# Redesigning a nanobody against a BON domain protein

The target is a BON domain-containing protein from the Terrabacteria group.

Target sequence: MSPLPDEARYEIRIAAELDDGWSAWFGGMEVRNDGPGRTVLIGSVPDQAALHGLLTRIADLGLPLISLRRIDPR

Starting nanobody, numbered sequentially along its chain: QVQLQESGGGLVQAGGSLRLSCTTSGFTSNVNIMSWFRQAPGEEREFVGEIVVSYDFERYADSVKGRFTISRDNAKNTFYLQMNSLKTEDTAVYYCARLPARRSLSSKAEYYGPWGQGTQVTVSS

Folding the sequences together gives this model.
């Protein structure tokens, strides 16, 4: 396991319903249902530029961001 | 406000190809998701594929993947559905649609609209 600071796992919650066909558009992040009208994206992000790119894609599609959380390795 | 018009349908033999067109108007500024759906008699509208305009991203229903391709003519506000290796089960009225709200990125037809008259594709054996 590499604890390199650039790559990390993230949990991104949005107030929109996504089907799993959108995983590739979000960099391969897992798409999970998080209740009615909500989705959580979970997965590894290679660096901070990629993370900001994902957030830009969320904003460009008008998807309301609920939270962003970095997941500690375990 | 957004006006969508489909064209290019017709009768084609199985194994053949056909290209549908969707002319759009009324787009102003936002990132747009443009989709194709189809409806056979007595069935619900079925997702075929879609593109996120400006991001060069496409996705397709499994039933058409590898046979159908969506593309756009940047100069004409037109996007296309190229259909190759057509099968009799592809017979349907084809609709283009825009995803109008930020509520969903889903293949469920209820999130899409407005709908036009569609264009009939008939594939004979």
């Amino acid at each position: 396991m590499s604890p390199l600071p650039d790559e990390a796992r993230y949990e991104i919650r949005i107030a929109a319903e996504l089907d799993d066909g959108w995983s590739a558009w979000f960099g391969g992040m897992e798409v999970r249902n998080d209740g009615p009208g909500r989705t959580v994206l979970i997965g590894s992000v290679p660096d901070q530029a990629a993370l900001h790119g994902l957030l830009t894609r969320i904003a460009d599609l008008g998807l309301p961001l609920i939270s962003l959380r970095r997941i500690d390795p375990r | 406000q957004v006006q969508l018009q489909e064209s290019g349908g017709g009768l084609v033999q199985a194994g053949g190809s056909l290209r549908l067109s969707c002319t759009t108007s009324g787009f102003t500024s936002n990132v747009n998701i443009m989709s194709w759906f189809r409806q056979a008699p007595g069935e619900e509208r079925e997702f075929v594929g879609e593109i996120v305009v400006s991001y060069d991203f496409e996705r397709y229903a499994d039933s058409v993947k590898g046979r159908f391709t969506i593309s756009r003519d940047n100069a004409k506000n037109t996007f296309y559905l190229q259909m190759n290796s057509l099968k009799t089960e592809d017979t349907a009225v084809y609709y283009c649609a825009r995803l109008p709200a930020r509520r969903s990125l889903s293949s469920k037809a209820e999130y899409y609209g407005p709908w036009g008259q569609g264009t009939q594709v008939t594939v004979s054996s």

All structures and outcomes here are computed, not measured.

## Ile33→Val, Tyr55→Phe and Leu105→Ile

The binder's Ile33 rests on target Trp22 and Leu61, Tyr55 hydrogen-bonds to target Asp60, and Leu105 nestles among target Leu18, Trp22, Phe26, Leu61 and Leu63. Would you keep this mutant or drop it?

Drop it; predicted binding suffers. No reliable bound structure emerges, so none of these conservative changes can be singled out.

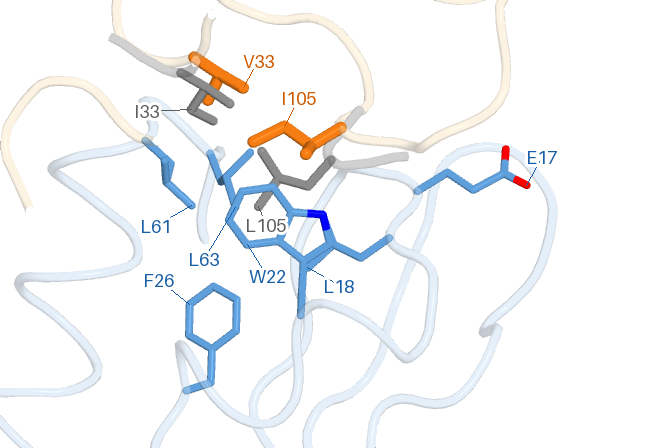
Leu105→Ile and Ile33→Val beside target Leu18, Trp22 and Leu61, with old side chains gray, new ones orange and target residues blue. Only one of the repeated predictions is pictured each time, with dashes for its possible hydrogen bonds; the text follows the consensus of the predictions, so the two can differ.

## Val31→His, Phe57→Val and Ser104→Lys

Val31 touches target Asp60 and Leu61, Phe57 covers target Trp22, Ala24 and Trp25, and Ser104 hydrogen-bonds to target Glu17's backbone. What do these changes do to binding?

They impair predicted binding and are discarded. The modelled complex is uncertain, though losing Phe57's ring plausibly costs aromatic packing.

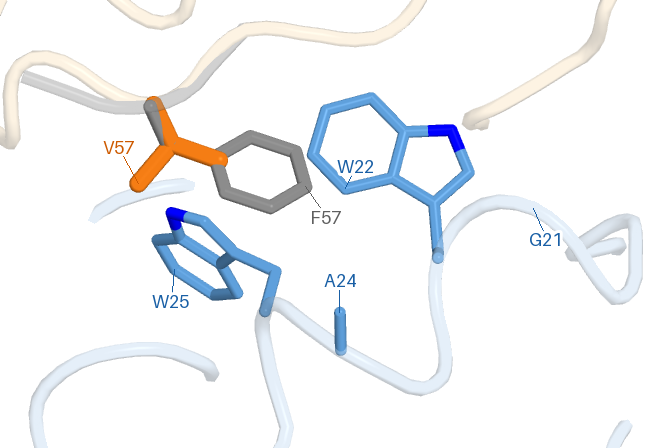
Phe57→Val, overlaid on the earlier design's pose, beside target Trp22, Ala24 and Trp25.

## Asn32→Arg, Arg103→Leu and Ser106→Ile

Asn32 has no stable contact, Arg103 pairs backbones with target Glu17, and Ser106 grazes the target. Does this mutant hold on any differently?

Not really; predicted binding is similar, and the starting design stays. Arg32 reaches target Leu61 and Ile106 lies along target Glu17 to Asp19. Those gains may be offset at target Glu17, which loses the backbone pairing and its salt bridge to binder Lys108.

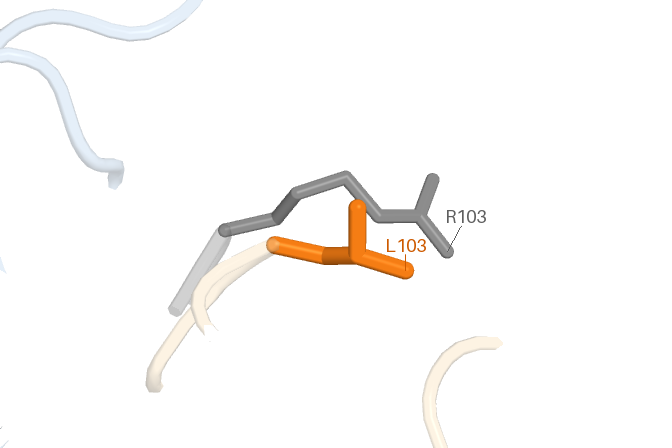
Arg103→Leu, with no target residue near enough to draw.

## Asn32→Arg, Ser106→Ile and Ser107→Pro

Asn32 and Ser106 still make little contact, while Ser107's backbone hydrogen-bonds to target Asp19. What does this combination do to affinity?

It raises predicted affinity and becomes the running best. Arg32 hydrogen-bonds to the backbone of target Asp60 and Leu61, Ile106 again lines target Glu17 to Asp19, and Pro107 brushes that aspartate. Arginine suits the exposed carbonyls at a helix end, and proline may stiffen the binder's CDR3 loop, but no change is isolated.

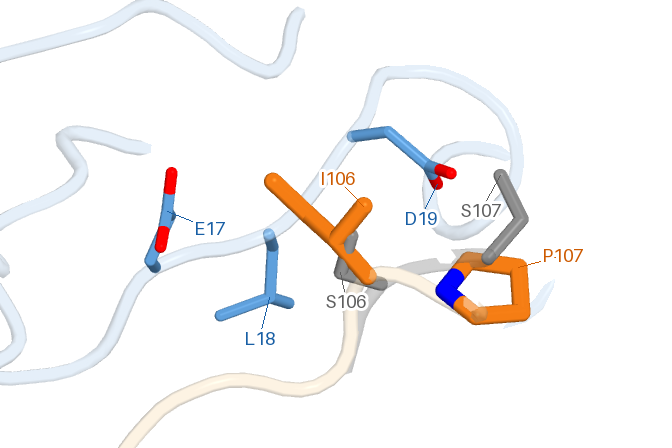
Ser106→Ile and Ser107→Pro beside target Glu17, Leu18 and Asp19.

## Ile33→Leu and Phe57→Val

Ile33 and Phe57 both lean on target Trp22. Does this mutant bind better or worse than the running best?

Worse, by prediction, so it is set aside. There is no dependable structure to inspect, but both mutants carrying Val57 have lost ground, suggesting that the ring matters.

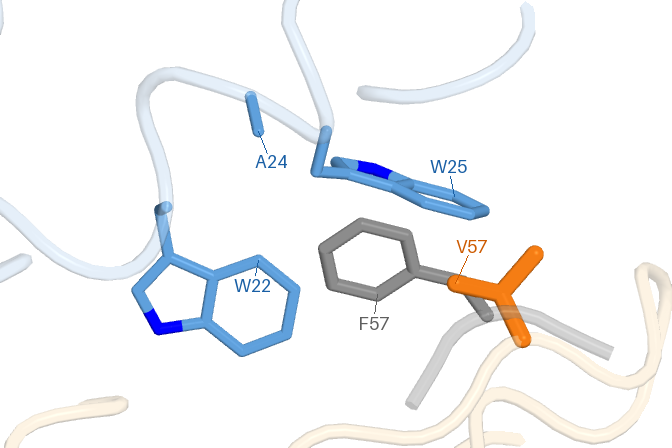
Phe57→Val beside target Trp22, Ala24 and Trp25.

## Ser104→Lys

Ser104, in CDR3, now hydrogen-bonds to target Glu17. Would you keep a lysine here?

Keep it; predicted binding improves. Lys104 forms a salt bridge with that glutamate, and the complementary charge is the likely reason. This same change appeared earlier in a losing trio, which shows how companions can hide a useful change.

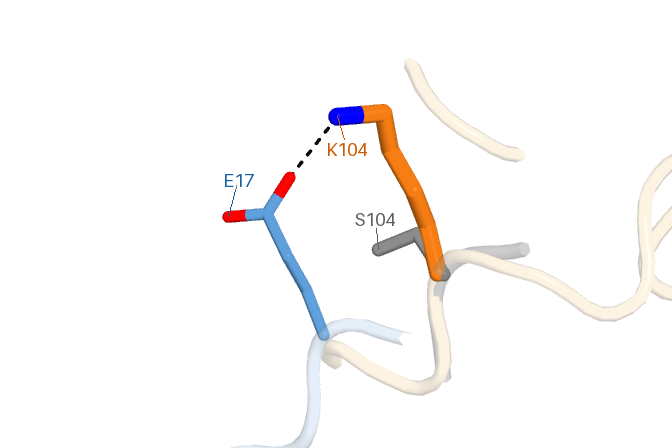
Ser104→Lys beside target Glu17.

## Val31→Ile and Val52→Asn

Val31 now has no lasting contact, while Val52 in CDR2 sits against target Trp22, Trp25 and Leu61. How do these changes affect binding?

They severely impair predicted binding and are dropped. The binder cannot be placed with confidence, but a polar amide probably fits poorly in that greasy patch.

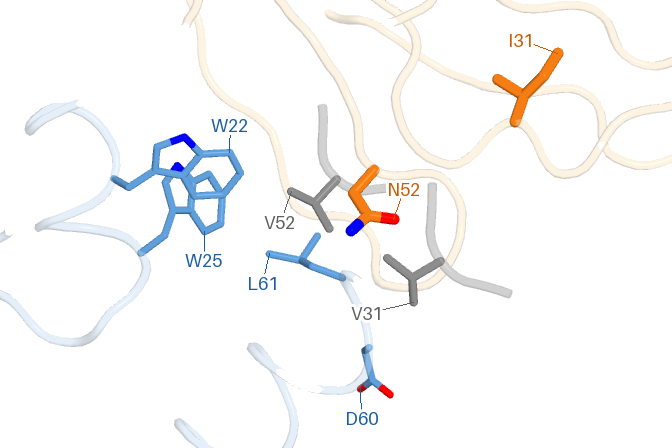
Val52→Asn and Val31→Ile near target Trp22, Trp25, Asp60 and Leu61.

## Tyr55→Pro, Leu105→Asn and Pro107→Met

Tyr55 meets target Trp25 and Asp60, Leu105 sits between target Trp22 and nearby leucines, and Pro107 skims target Asp19. If we swap these, does the binder's hold change?

Yes, it is predicted to lose much of its hold, and the running best stays. No trustworthy structure results; putting polar asparagine in Leu105's hydrophobic site is one plausible cause.

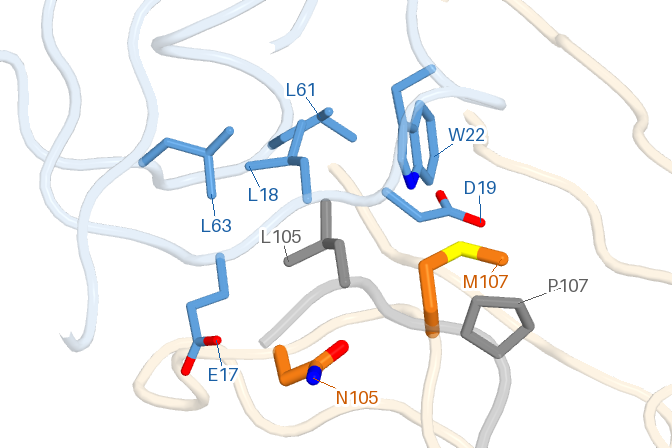
Leu105→Asn and Pro107→Met, overlaid on the earlier design's pose, near target Leu18, Asp19, Trp22 and Leu63.

## Val31→Ile, Tyr55→Gly and Arg103→Leu

Val31 remains free of stable contacts, Tyr55 engages target Trp25 and Asp60, and Arg103 touches target Pro64 while pairing backbones with target Glu17. What happens to affinity?

Predicted affinity rises, and all three changes carry forward. Leu103 keeps the backbone pairing and settles against target Ala16 and Pro64, a nonpolar surface likely to suit it. Ile31 makes no stable contact and Gly55 only grazes target Trp25, so the tyrosine is dispensable in this combination.

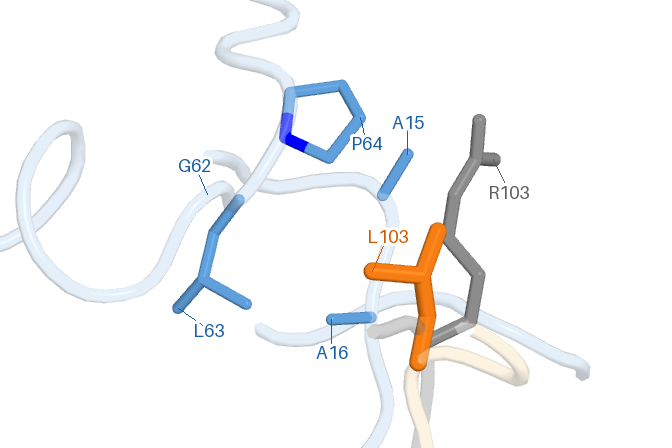
Arg103→Leu beside target Ala16 and Pro64.

## Val52→Tyr, Phe57→Trp and Pro107→Asn

Val52 and Phe57 both press against target Trp22 and Trp25, and Pro107 lightly touches target Asp19. Is this mutant better or worse than the running best?

Far worse in predicted binding, so it is rejected. Its placement is unresolved, but the larger rings may crowd the target's tryptophans.

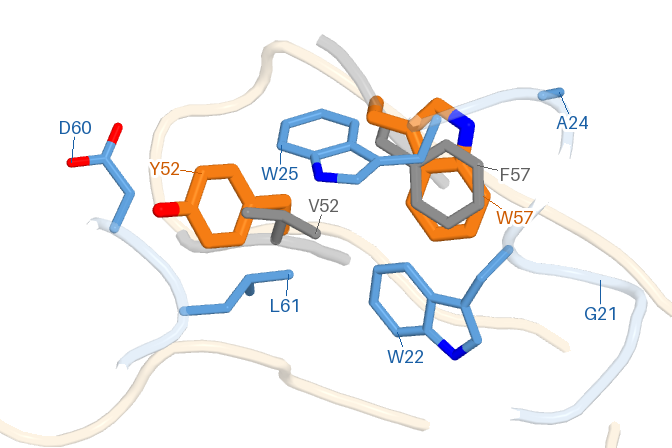
Val52→Tyr and Phe57→Trp beside target Trp22, Trp25 and Leu61.

## Arg32→Thr, Gly55→His and Pro107→His

Arg32, in CDR1, hydrogen-bonds to target Asp60's backbone and lies against target Leu61 and Gly62, while Gly55 and Pro107 make only glancing contact. Would you keep this mutant?

Drop it; predicted binding suffers badly. His55 gains contacts with target Trp25 and Asp60, and His107 adds little. Thr32 retains only target Leu61, and binder Leu105 loses target Leu18. These losses may outweigh the gains.

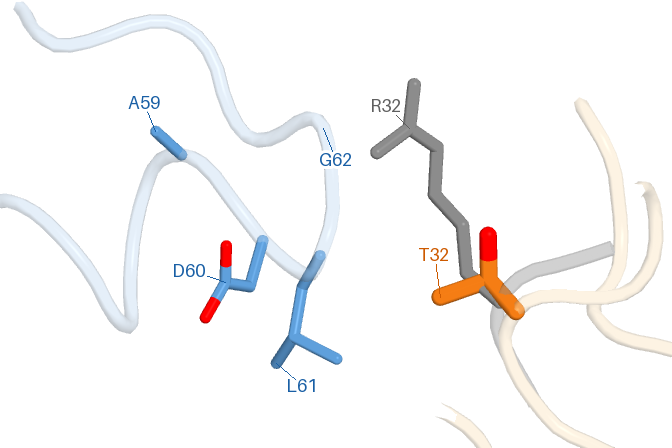
Arg32→Thr beside target Asp60, Leu61 and Gly62.

## Val52→Thr, Leu103→Ile and Lys104→Val

Val52 contacts target Trp22, Trp25 and Leu61, Leu103 covers target Ala16 and Pro64, and Lys104 pairs with target Glu17. What do these changes do to binding?

They greatly impair predicted binding and are not kept. Ile103 preserves leucine's contacts, but Thr52 loses both tryptophans and Val104 cannot form the salt bridge, making those two the likelier causes.

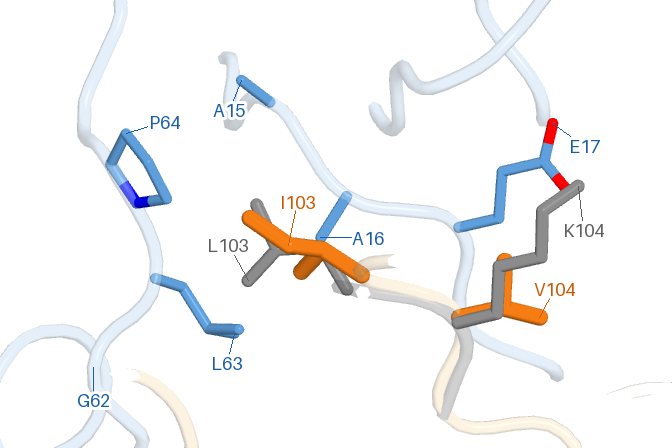
Leu103→Ile and Lys104→Val beside target Ala16, Glu17 and Pro64.

## Glu50→Val, Arg59→Trp and Leu105→Asn

Glu50 brushes target Trp22, Arg59 forms a salt bridge with target Asp19, and Leu105 sits among target Leu18, Trp22 and Leu63. Does this mutant hold on differently?

Yes, its predicted hold is far weaker, and it is discarded. No convincing complex forms in the model. Asn105 is again suspect, although removing Arg59's charge could also matter.

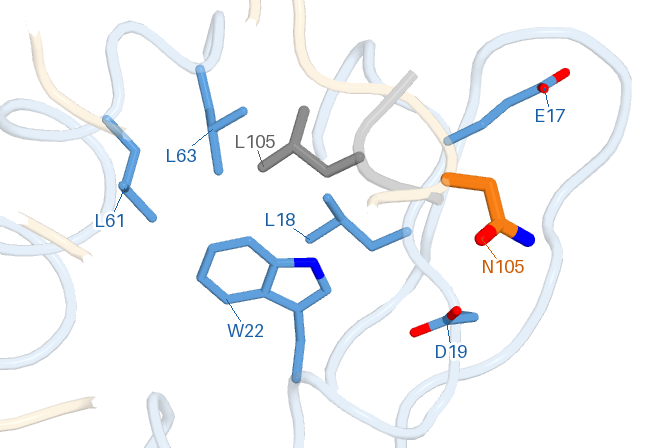
Leu105→Asn near target Leu18, Trp22 and Leu63.

## Gly55→Arg, Leu103→Arg and Lys104→Ser

Gly55 scarcely reaches target Trp25, Leu103 rests on target Ala16 and Pro64, and Lys104 bridges to target Glu17. What do these changes do to affinity?

They lower predicted affinity sharply, so the running best stands. Restoring the original residues at 103 and 104 removes the nonpolar packing and the salt bridge. Arg55 pairs with target Asp60 but also approaches target Arg57, whose like charge probably repels it.

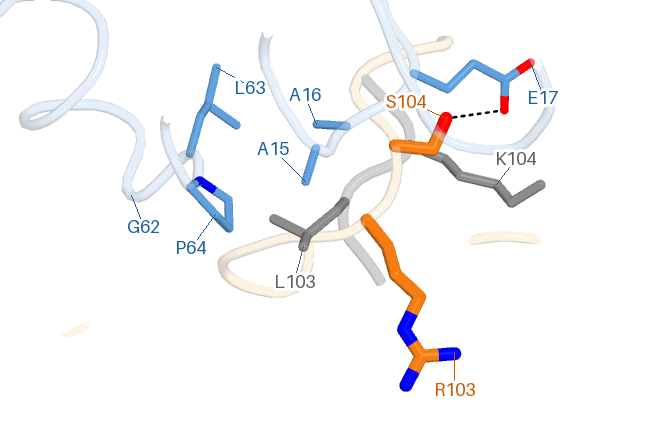
Leu103→Arg and Lys104→Ser beside target Ala16, Glu17 and Pro64.

## Lys108→Arg

Lys108, in CDR3, no longer has a stable partner on the target. Is arginine better or worse here?

Neither; predicted binding looks about equal, and lysine stays. Arg108 finds no partner either, which probably explains why keeping the charge but altering the shape matters so little.

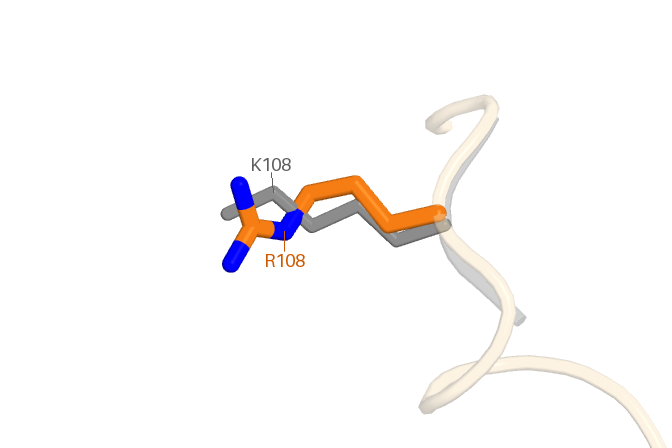
Lys108→Arg, with no target residue within drawing range.

## Met34→Leu and Ser54→Arg

Met34 makes no consistent target contact, and Ser54 in CDR2 just reaches target Trp25 and Asp60. Would you keep this pair or drop it?

Keep it; predicted binding improves. Arg54 lies against target Asp60 and forms a salt bridge with it. That is the likelier source of the gain, since Leu34 stays out of contact, though an indirect effect is possible.

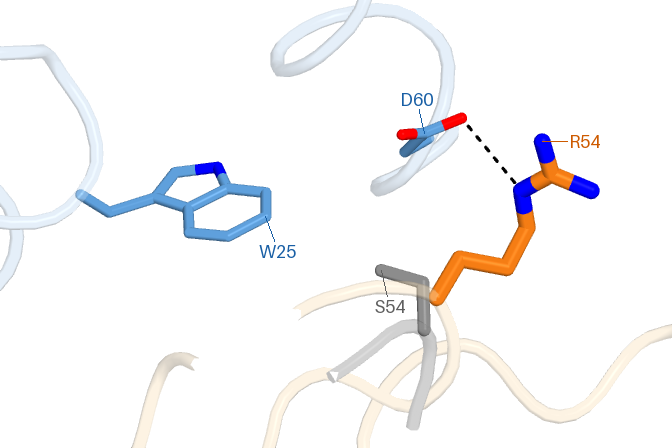
Ser54→Arg beside target Trp25 and Asp60.

## Val52→His and Phe57→Tyr

Val52 and Phe57 share target Trp22 and Trp25, and Phe57 also covers target Ala24. How does binding respond?

Predicted binding is greatly impaired, and neither change is kept. His52 loses target Trp22, as does binder Arg59, and Tyr57 loses target Ala24. Extra bulk and polarity seem to disturb a close fit.

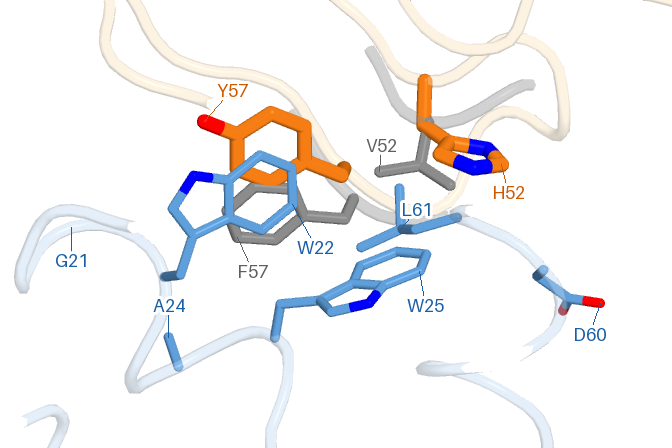
Phe57→Tyr and Val52→His beside target Trp22, Ala24 and Trp25.

## Val53→Pro, Gly55→Asp and Pro100→Ala

Val53 and Pro100 lack stable target contacts, and Gly55 skims target Trp25. If we swap in this mutant, does the binder hold on any differently?

Yes, it is predicted to hold on better and becomes the running best. Asp55 hydrogen-bonds to target Trp25 and forms a salt bridge with target Arg57, the charge that Arg55 faced earlier. That match probably helps, though Pro53 and Ala100, still out of contact, may contribute through loop shape.

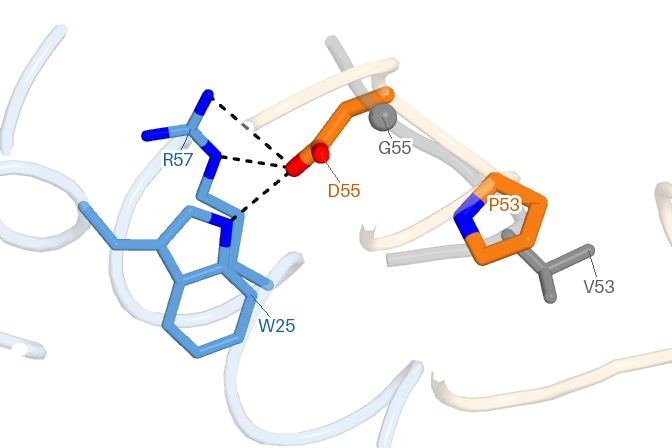
Gly55→Asp and Val53→Pro near target Trp25 and Arg57.

## What this target wants from a binder

That last mutant is the overall best, with a confidently modelled interface and far better predicted binding than the start.

Final sequence: QVQLQESGGGLVQAGGSLRLSCTTSGFTSNIRILSWFRQAPGEEREFVGEIVPRDDFERYADSVKGRFTISRDNAKNTFYLQMNSLKTEDTAVYYCARLAARLKLIPKAEYYGPWGQGTQVTVSS

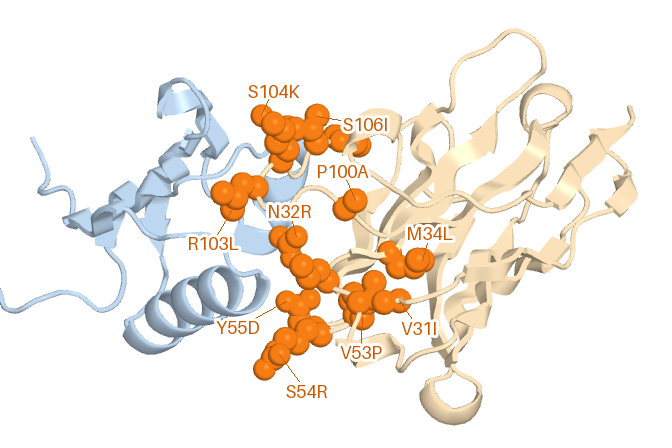
The final complex, with the target pale blue, the binder pale orange and side chains that differ from the start as orange spheres.

The predictions favor a closely fitted hydrophobic center, with binder Ile33, Val52, Phe57 and Leu105 gathered around target Trp22. Every mutant that altered any of them fared worse, although none was changed alone. In CDR3, they favor nonpolar Leu103 against target Ala16 and Pro64, Ile106 and Pro107 beside target Asp19, and intact backbone pairing from binder positions 103 and 105 to target Glu17.

Around that center, they favor matched charges: Lys104 with target Glu17, Arg59 with target Asp19, Arg54 with target Asp60, and Asp55 with target Arg57, plus Arg32 bonding to the target's backbone at Leu61. Only Lys104's benefit was isolated. The predictions argue against polar or bulky residues at binder position 52, replacing Phe57, asparagine at 105, and a positive charge at 55.